Design review of a minibinder against a SinR family protein

A tryptophan on a strand was the landmark of this site on a SinR family protein from Pseudonocardiaceae. Two helices of the 63-residue starting minibinder met around it. All structures and binding effects described here came from computational prediction, and none was measured in a laboratory.

Target sequence: MRALLICYSVSRVGVDAPGAGLARMISSLGRWWHPAENVWLVSTGYRIDEVRDILSSQLDLGDQLLVLDITGQPWACSGIYPEAEAWMLDHVRGPTV

Starting binder: PREFTDEELKEAIRKYIKLLYDVKDVDKAVDKGLELAKEKGLKGPDVMPSESFDELMEWYKKQ

This is the structural model for those sequences.
Amino acid sequence: MRALLICYSVSRVGVDAPGAGLARMISSLGRWWHPAENVWLVSTGYRIDEVRDILSSQLDLGDQLLVLDITGQPWACSGIYPEAEAWMLDHVRGPTV
Amino acid sequence: PREFTDEELKEAIRKYIKLLYDVKDVDKAVDKGLELAKEKGLKGPDVMPSESFDELMEWYKKQ
Repeated sequence: MRALLICYSVSRVGVDAPGAGLARMISSLGRWWHPAENVWLVSTGYRIDEVRDILSSQLDLGDQLLVLDITGQPWACSGIYPEAEAWMLDHVRGPTV
Repeated sequence: PREFTDEELKEAIRKYIKLLYDVKDVDKAVDKGLELAKEKGLKGPDVMPSESFDELMEWYKKQ
């Protein structure tokens, strides 16, 4: 299993709920946390290039997608809630100093 | 972090229920979701990871 950070930019002009298809696809990849409108964390068995290819089907010309593997990476936080901290501990890296 | 009102938490839960889950009784699911959020000490709108929604949906299936 890998923990992925997924960031994207999609058009919102004239579209009700832009990025809804992308959100549904990301959420289907595994256990997830959605800290900001266009930022997702997901625990998945897929490789990062597979995830990029899967999610690209929901992108239009001019949209942007970034997928980072953050498995085991050190992290620090401010202002996140206990369940979000638990997600980071469970899926990314155990207790920070 | 800022503590959200019950209404703010319900709105956040409703967003995910409508976007990601196909339930017949949205209000029932949202009310239970708020109850679970308070049990877990959730206080913000983007705080329910999928594990919390999994728990909610397991409860919903039994109703």

That tryptophan, target W32, touched binder Y16 and L20 in the first helix and S50 and F53 in the third. Binder loops reached target Y81, E83 and W87. Each candidate was made from, and compared with, the best design so far, called the reference.

The first candidate, Y16W with L42K, was predicted to diminish binding. Binder Y16 had rested against target W32 and hydrogen-bonded to H34, while the binder's loop residue L42 touched target E83. No reliable pose emerged. A bulkier ring may have fitted poorly beside target H34, but neither change was isolated.

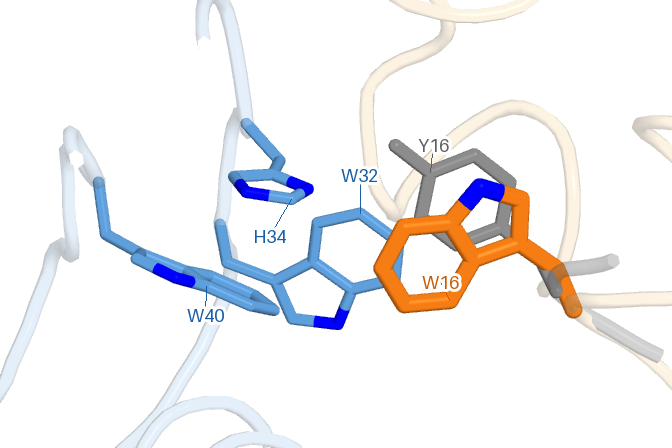
Binder Y16W, with the old side chain gray, the new one orange, and target W32, H34 and W40 blue. Only one of the repeated predictions is pictured each time, with dashes for its possible hydrogen bonds; only those that persist from model to model count as bonds in the text.

M48N with P49R, in the loop before the third helix, was predicted to boost binding. Binder M48 had only grazed target W32, whereas N48 hydrogen-bonded to target W33 and the backbone of H34. Binder R49 kept proline's contact with target E83, bonded to its backbone, and exchanged target W87 for W33. The added polar contacts plausibly anchored the loop. Both changes entered the reference.

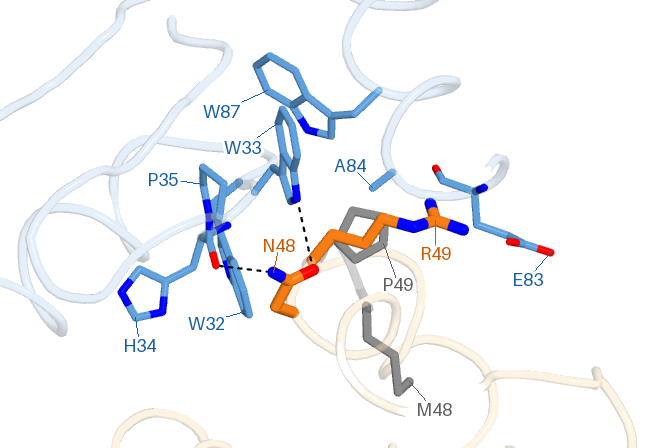
Binder M48N and P49R with target W32, W33, H34, E83 and W87.

D25N with N48H was inferior by the score. Binder loop position 25 had no lasting target contact in either form. H48 retained the main-chain pairing with target H34 but lost asparagine's other hydrogen bonds, suggesting that the ring could not stand in for the amide. Binder S50 also lost a bond to target R31.

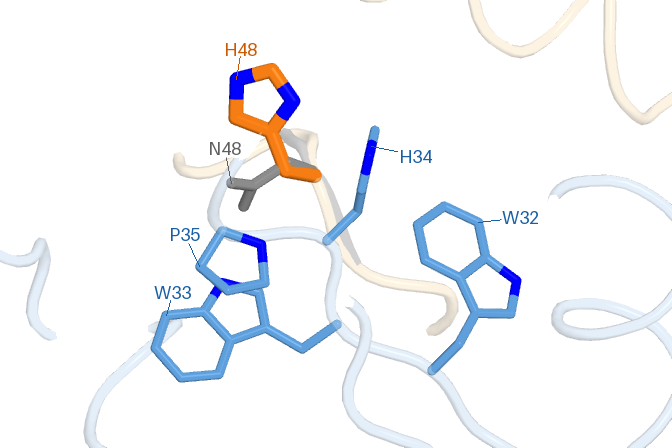
Binder N48H with target W32, W33, H34 and P35.

Y16S with L20E was expected to reduce affinity sharply. Binder L20 had nestled among target A23, R24, S27 and W32, and the candidate could not be placed with confidence. Putting a charge into that packed spot, or shortening the side chain that reached target H34, could have been responsible.

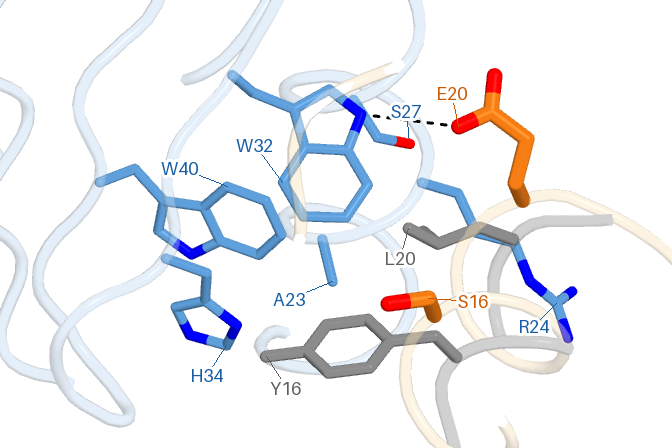
Binder Y16S and L20E with target A23, R24, S27, W32 and H34.

R2Q with E51S was predicted to diminish binding. Near the binder's N-terminus, Q2 preserved the backbone hydrogen bond to target Y81. In the third helix, S51 gave up glutamate's salt bridge to target R31, the likelier cost. Binder N48 also lost hydrogen bonds, and binder D46 parted from target Y81.

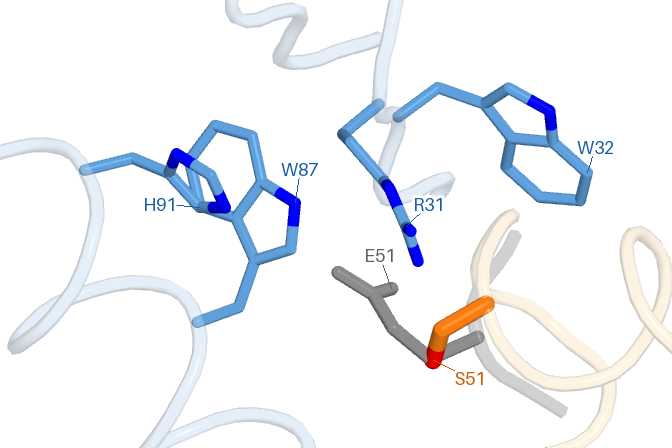
Binder E51S with target R31, W32, W87 and H91.

The candidate carrying N48H and R49W was inferior by the score. Binder W49 lay against target E83, A84 and W87 but lacked arginine's bond to the E83 backbone. Binder H48 touched target W32 and H34 without hydrogen bonding. The new packing apparently did not repay the lost polar contacts.

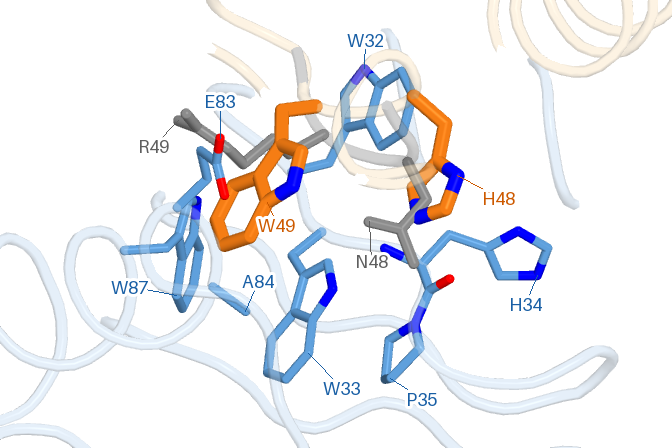
Binder N48H and R49W with target W32, H34, E83, A84 and W87.

E3L, Y16E, Y21F and P45A together left predicted binding about level, and the reference stood. Binder E16 kept the hydrogen bond to target H34 without tyrosine's packing, hinting that the ring was dispensable. In the binder's loops, A45 still met target Y81, while L3 and F21 only brushed target Y81 and R24, respectively.

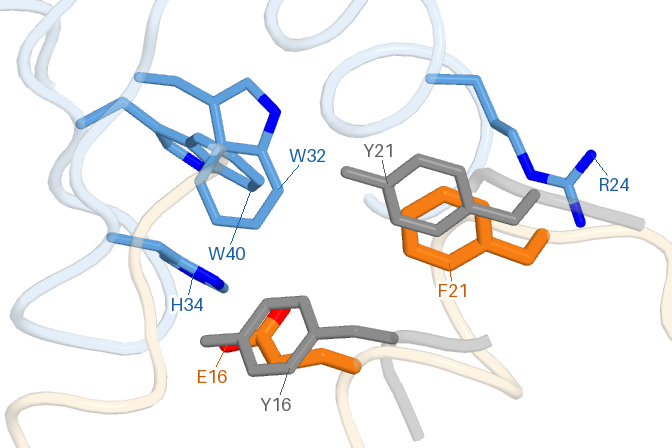
Binder Y16E and Y21F with target R24, W32, H34 and W40.

Y16F with S50V was predicted to diminish binding greatly, and no dependable complex resulted. Phenylalanine lacked the hydroxyl available for bonding to target H34. Binder S50 had hydrogen-bonded to target R31 and the W32 backbone, a close polar setting that probably suited branched, nonpolar valine poorly. Either change could have dominated.

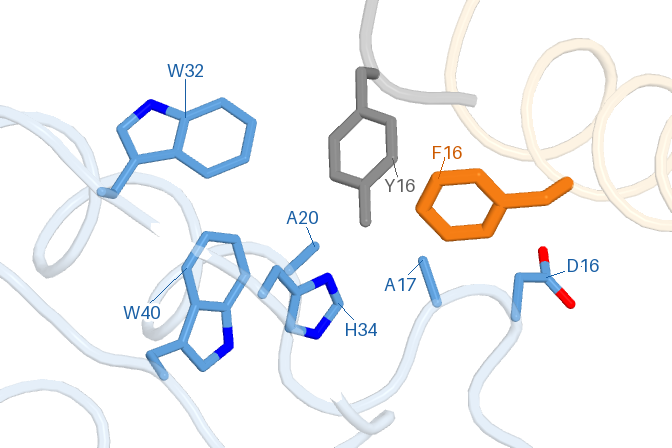
Binder Y16F, overlaid on the earlier design's pose, with target A20, W32, H34 and W40.

P1L, K15Q, Y16T and K43R were together far inferior by the score. Binder P1 and K43 had contacted target Y81, while K15 in the first helix scarcely reached the target. Threonine may have been too short to bond to target H34, but without a credible pose the cause stayed open.

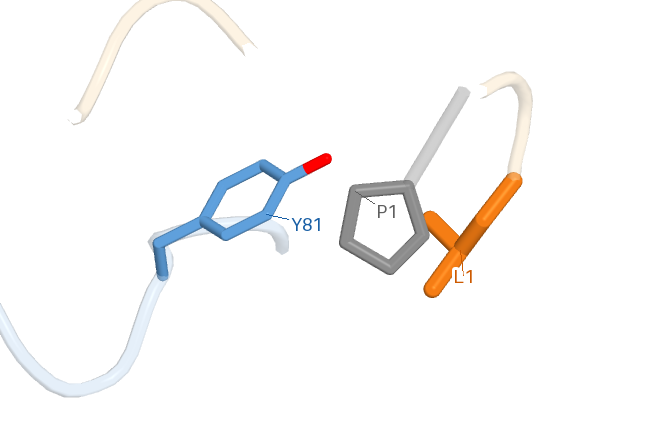
Binder P1L, overlaid on the earlier design's pose, with target Y81.

Y16E, K28L, L42Y and S52H were expected to enhance affinity, and all were carried forward. Binder E16 touched target W32 and bonded to H34, while binder Y42 stayed against target E83. Positions 28 and 52, in the binder's second and third helices, made no persistent target contact. Binder L20 gained a backbone bond to target R24, and binder D46 no longer held its charge close to target E83, although binder N48 lost some hydrogen bonds. Reduced repulsion may have helped, but no single change could be credited.

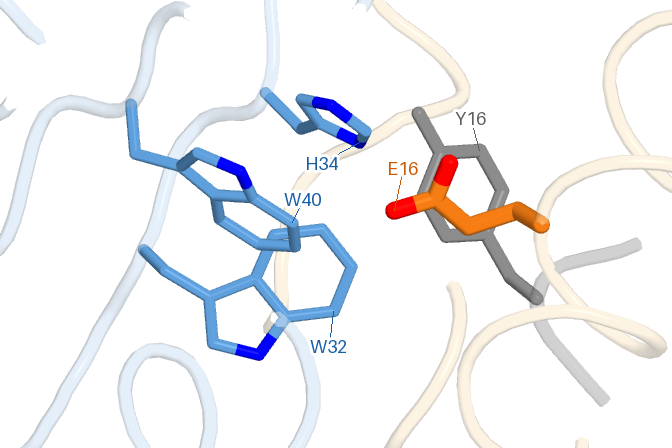
Binder Y16E with target W32, H34 and W40.

Y42L with R49I was roughly equivalent by the score and was not retained. Binder L42 touched target E83 as tyrosine had, while binder I49 kept contact with target W33 but left E83. Neither the tyrosine nor the arginine seemed essential in this background.

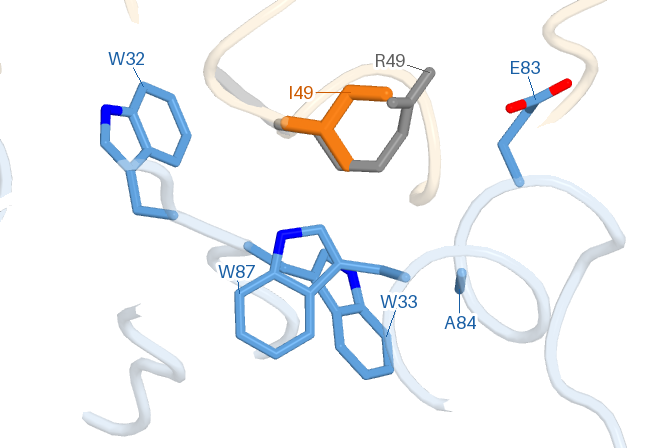
Binder R49I with target W33, E83, A84 and W87.

E16Y with D46S was expected to reduce affinity. Binder Y16 made the same contacts as glutamate. In the binder's loop, D46 had spanned target Y81, E83 and A84, whereas S46 engaged only E83, with a hydrogen bond. Binder L20 also lost its bond to target R24 and its contact with W40. The smaller footprint may explain the result, though either change could have contributed.

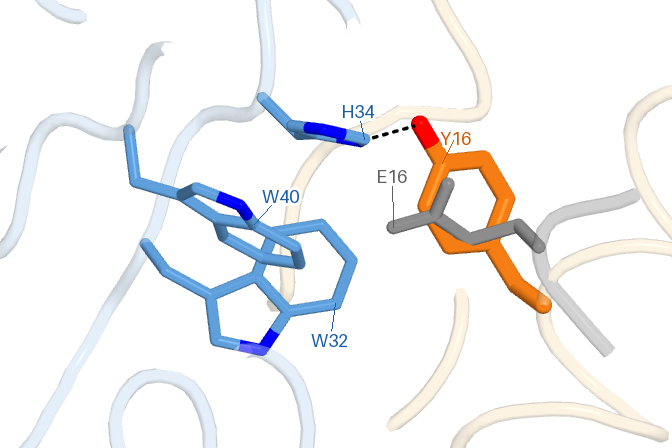
Binder E16Y with target W32, H34 and W40.

F4Y, L20E, P45A and N48G were predicted to diminish binding severely, leaving no trustworthy pose. Binder F4 had skimmed target Y81, P45 had leaned on it, and binder N48 had paired with target H34. Glutamate again replaced the well-packed L20, making it a recurring suspect, although glycine might also have loosened the loop.

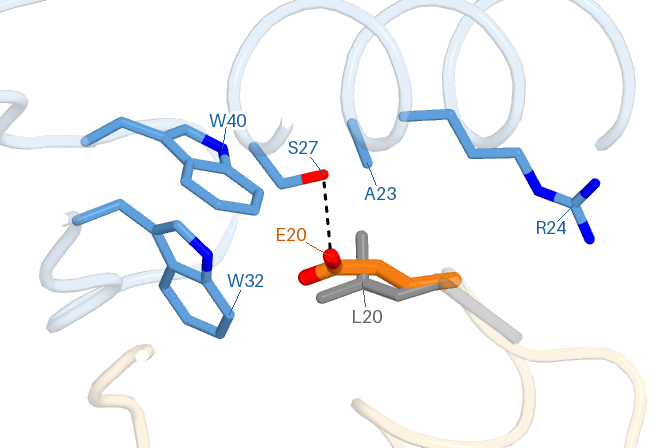
Binder L20E with target A23, R24, S27, W32 and W40.

E3F with P45Y was superior by the score and became the reference. Binder E3 had made no stable contact, but F3 settled against target Y81, as did neighbouring binder F4. Binder Y45 kept proline's contact with Y81 and added a backbone bond to target W33. Binder R49 also reached target W87 and the E83 backbone. Gathering aromatic rings around the target tyrosine probably buried more nonpolar surface.

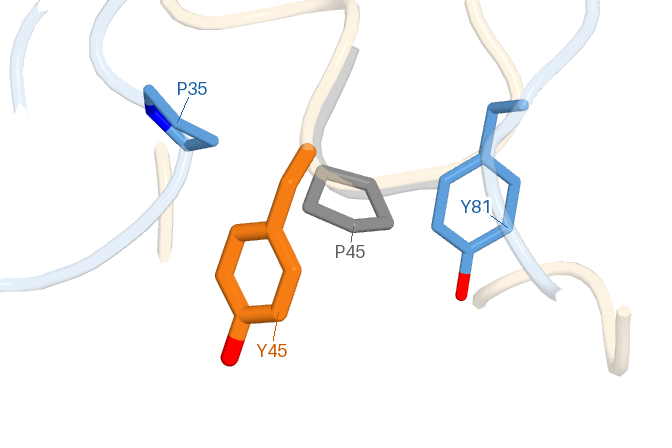
Binder P45Y with target P35 and Y81.

K18W with D46L was expected to reduce affinity substantially. Binder K18, in the first helix, had hardly touched target R24. Binder D46 had fitted against target Y81, E83 and A84 and bonded to the E83 backbone. Losing that polar side chain was a plausible cause, though the candidate's placement was too uncertain to tell.

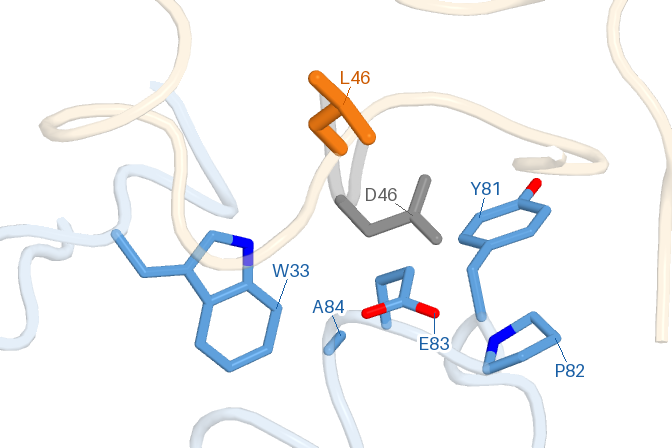
Binder D46L, overlaid on the earlier design's pose, with target Y81, P82, E83 and A84.

E16S with S50L was far inferior by the score and yielded no convincing pose. Serine may have fallen short of target H34, which binder E16 had reached. Leucine may have crowded the target W32 backbone, where binder S50 had hydrogen-bonded. The two effects could not be separated.

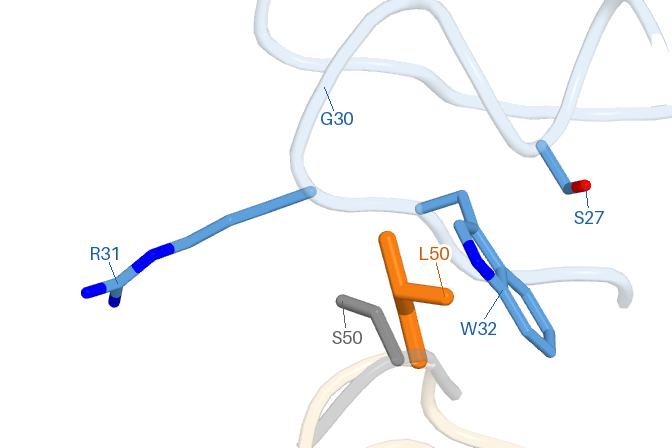
Binder S50L, overlaid on the earlier design's pose, with target S27, G30, R31 and W32.

The best design overall was the reference established by E3F and P45Y, which also carried Y16E, K28L, L42Y, M48N, P49R and S52H. It was far superior to the start by the score, with a confidently predicted interface.

Final binder: PRFFTDEELKEAIRKEIKLLYDVKDVDLAVDKGLELAKEKGYKGYDVNRSEHFDELMEWYKKQ

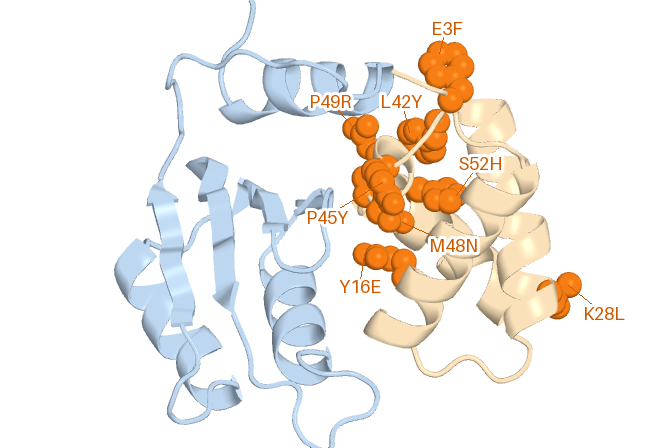
The final complex, with the target pale blue, the binder pale orange, and side chains that differ from the start as orange spheres.

The predictions favored a binder that enclosed target W32 and hydrogen-bonded to the backbone there and at H34. On the binder, that meant a small polar serine at 50, leucine at 20 packed between the target's helix and strand, and a side chain at 16 able to reach and bond to target H34, as glutamate and tyrosine did. They also favored asparagine at 48, aspartate at 46, glutamate at 51 near target R31, and aromatic residues at 3, 4 and 45 around target Y81. Binder positions 42 and 49 allowed some variation.

Because changes always came in groups, these preferences remained inferences. The predictions disfavored candidates with a negative charge at binder position 20, a larger nonpolar residue at 50, histidine at 48, serine or leucine at 46, or a short side chain, phenylalanine or tryptophan at 16.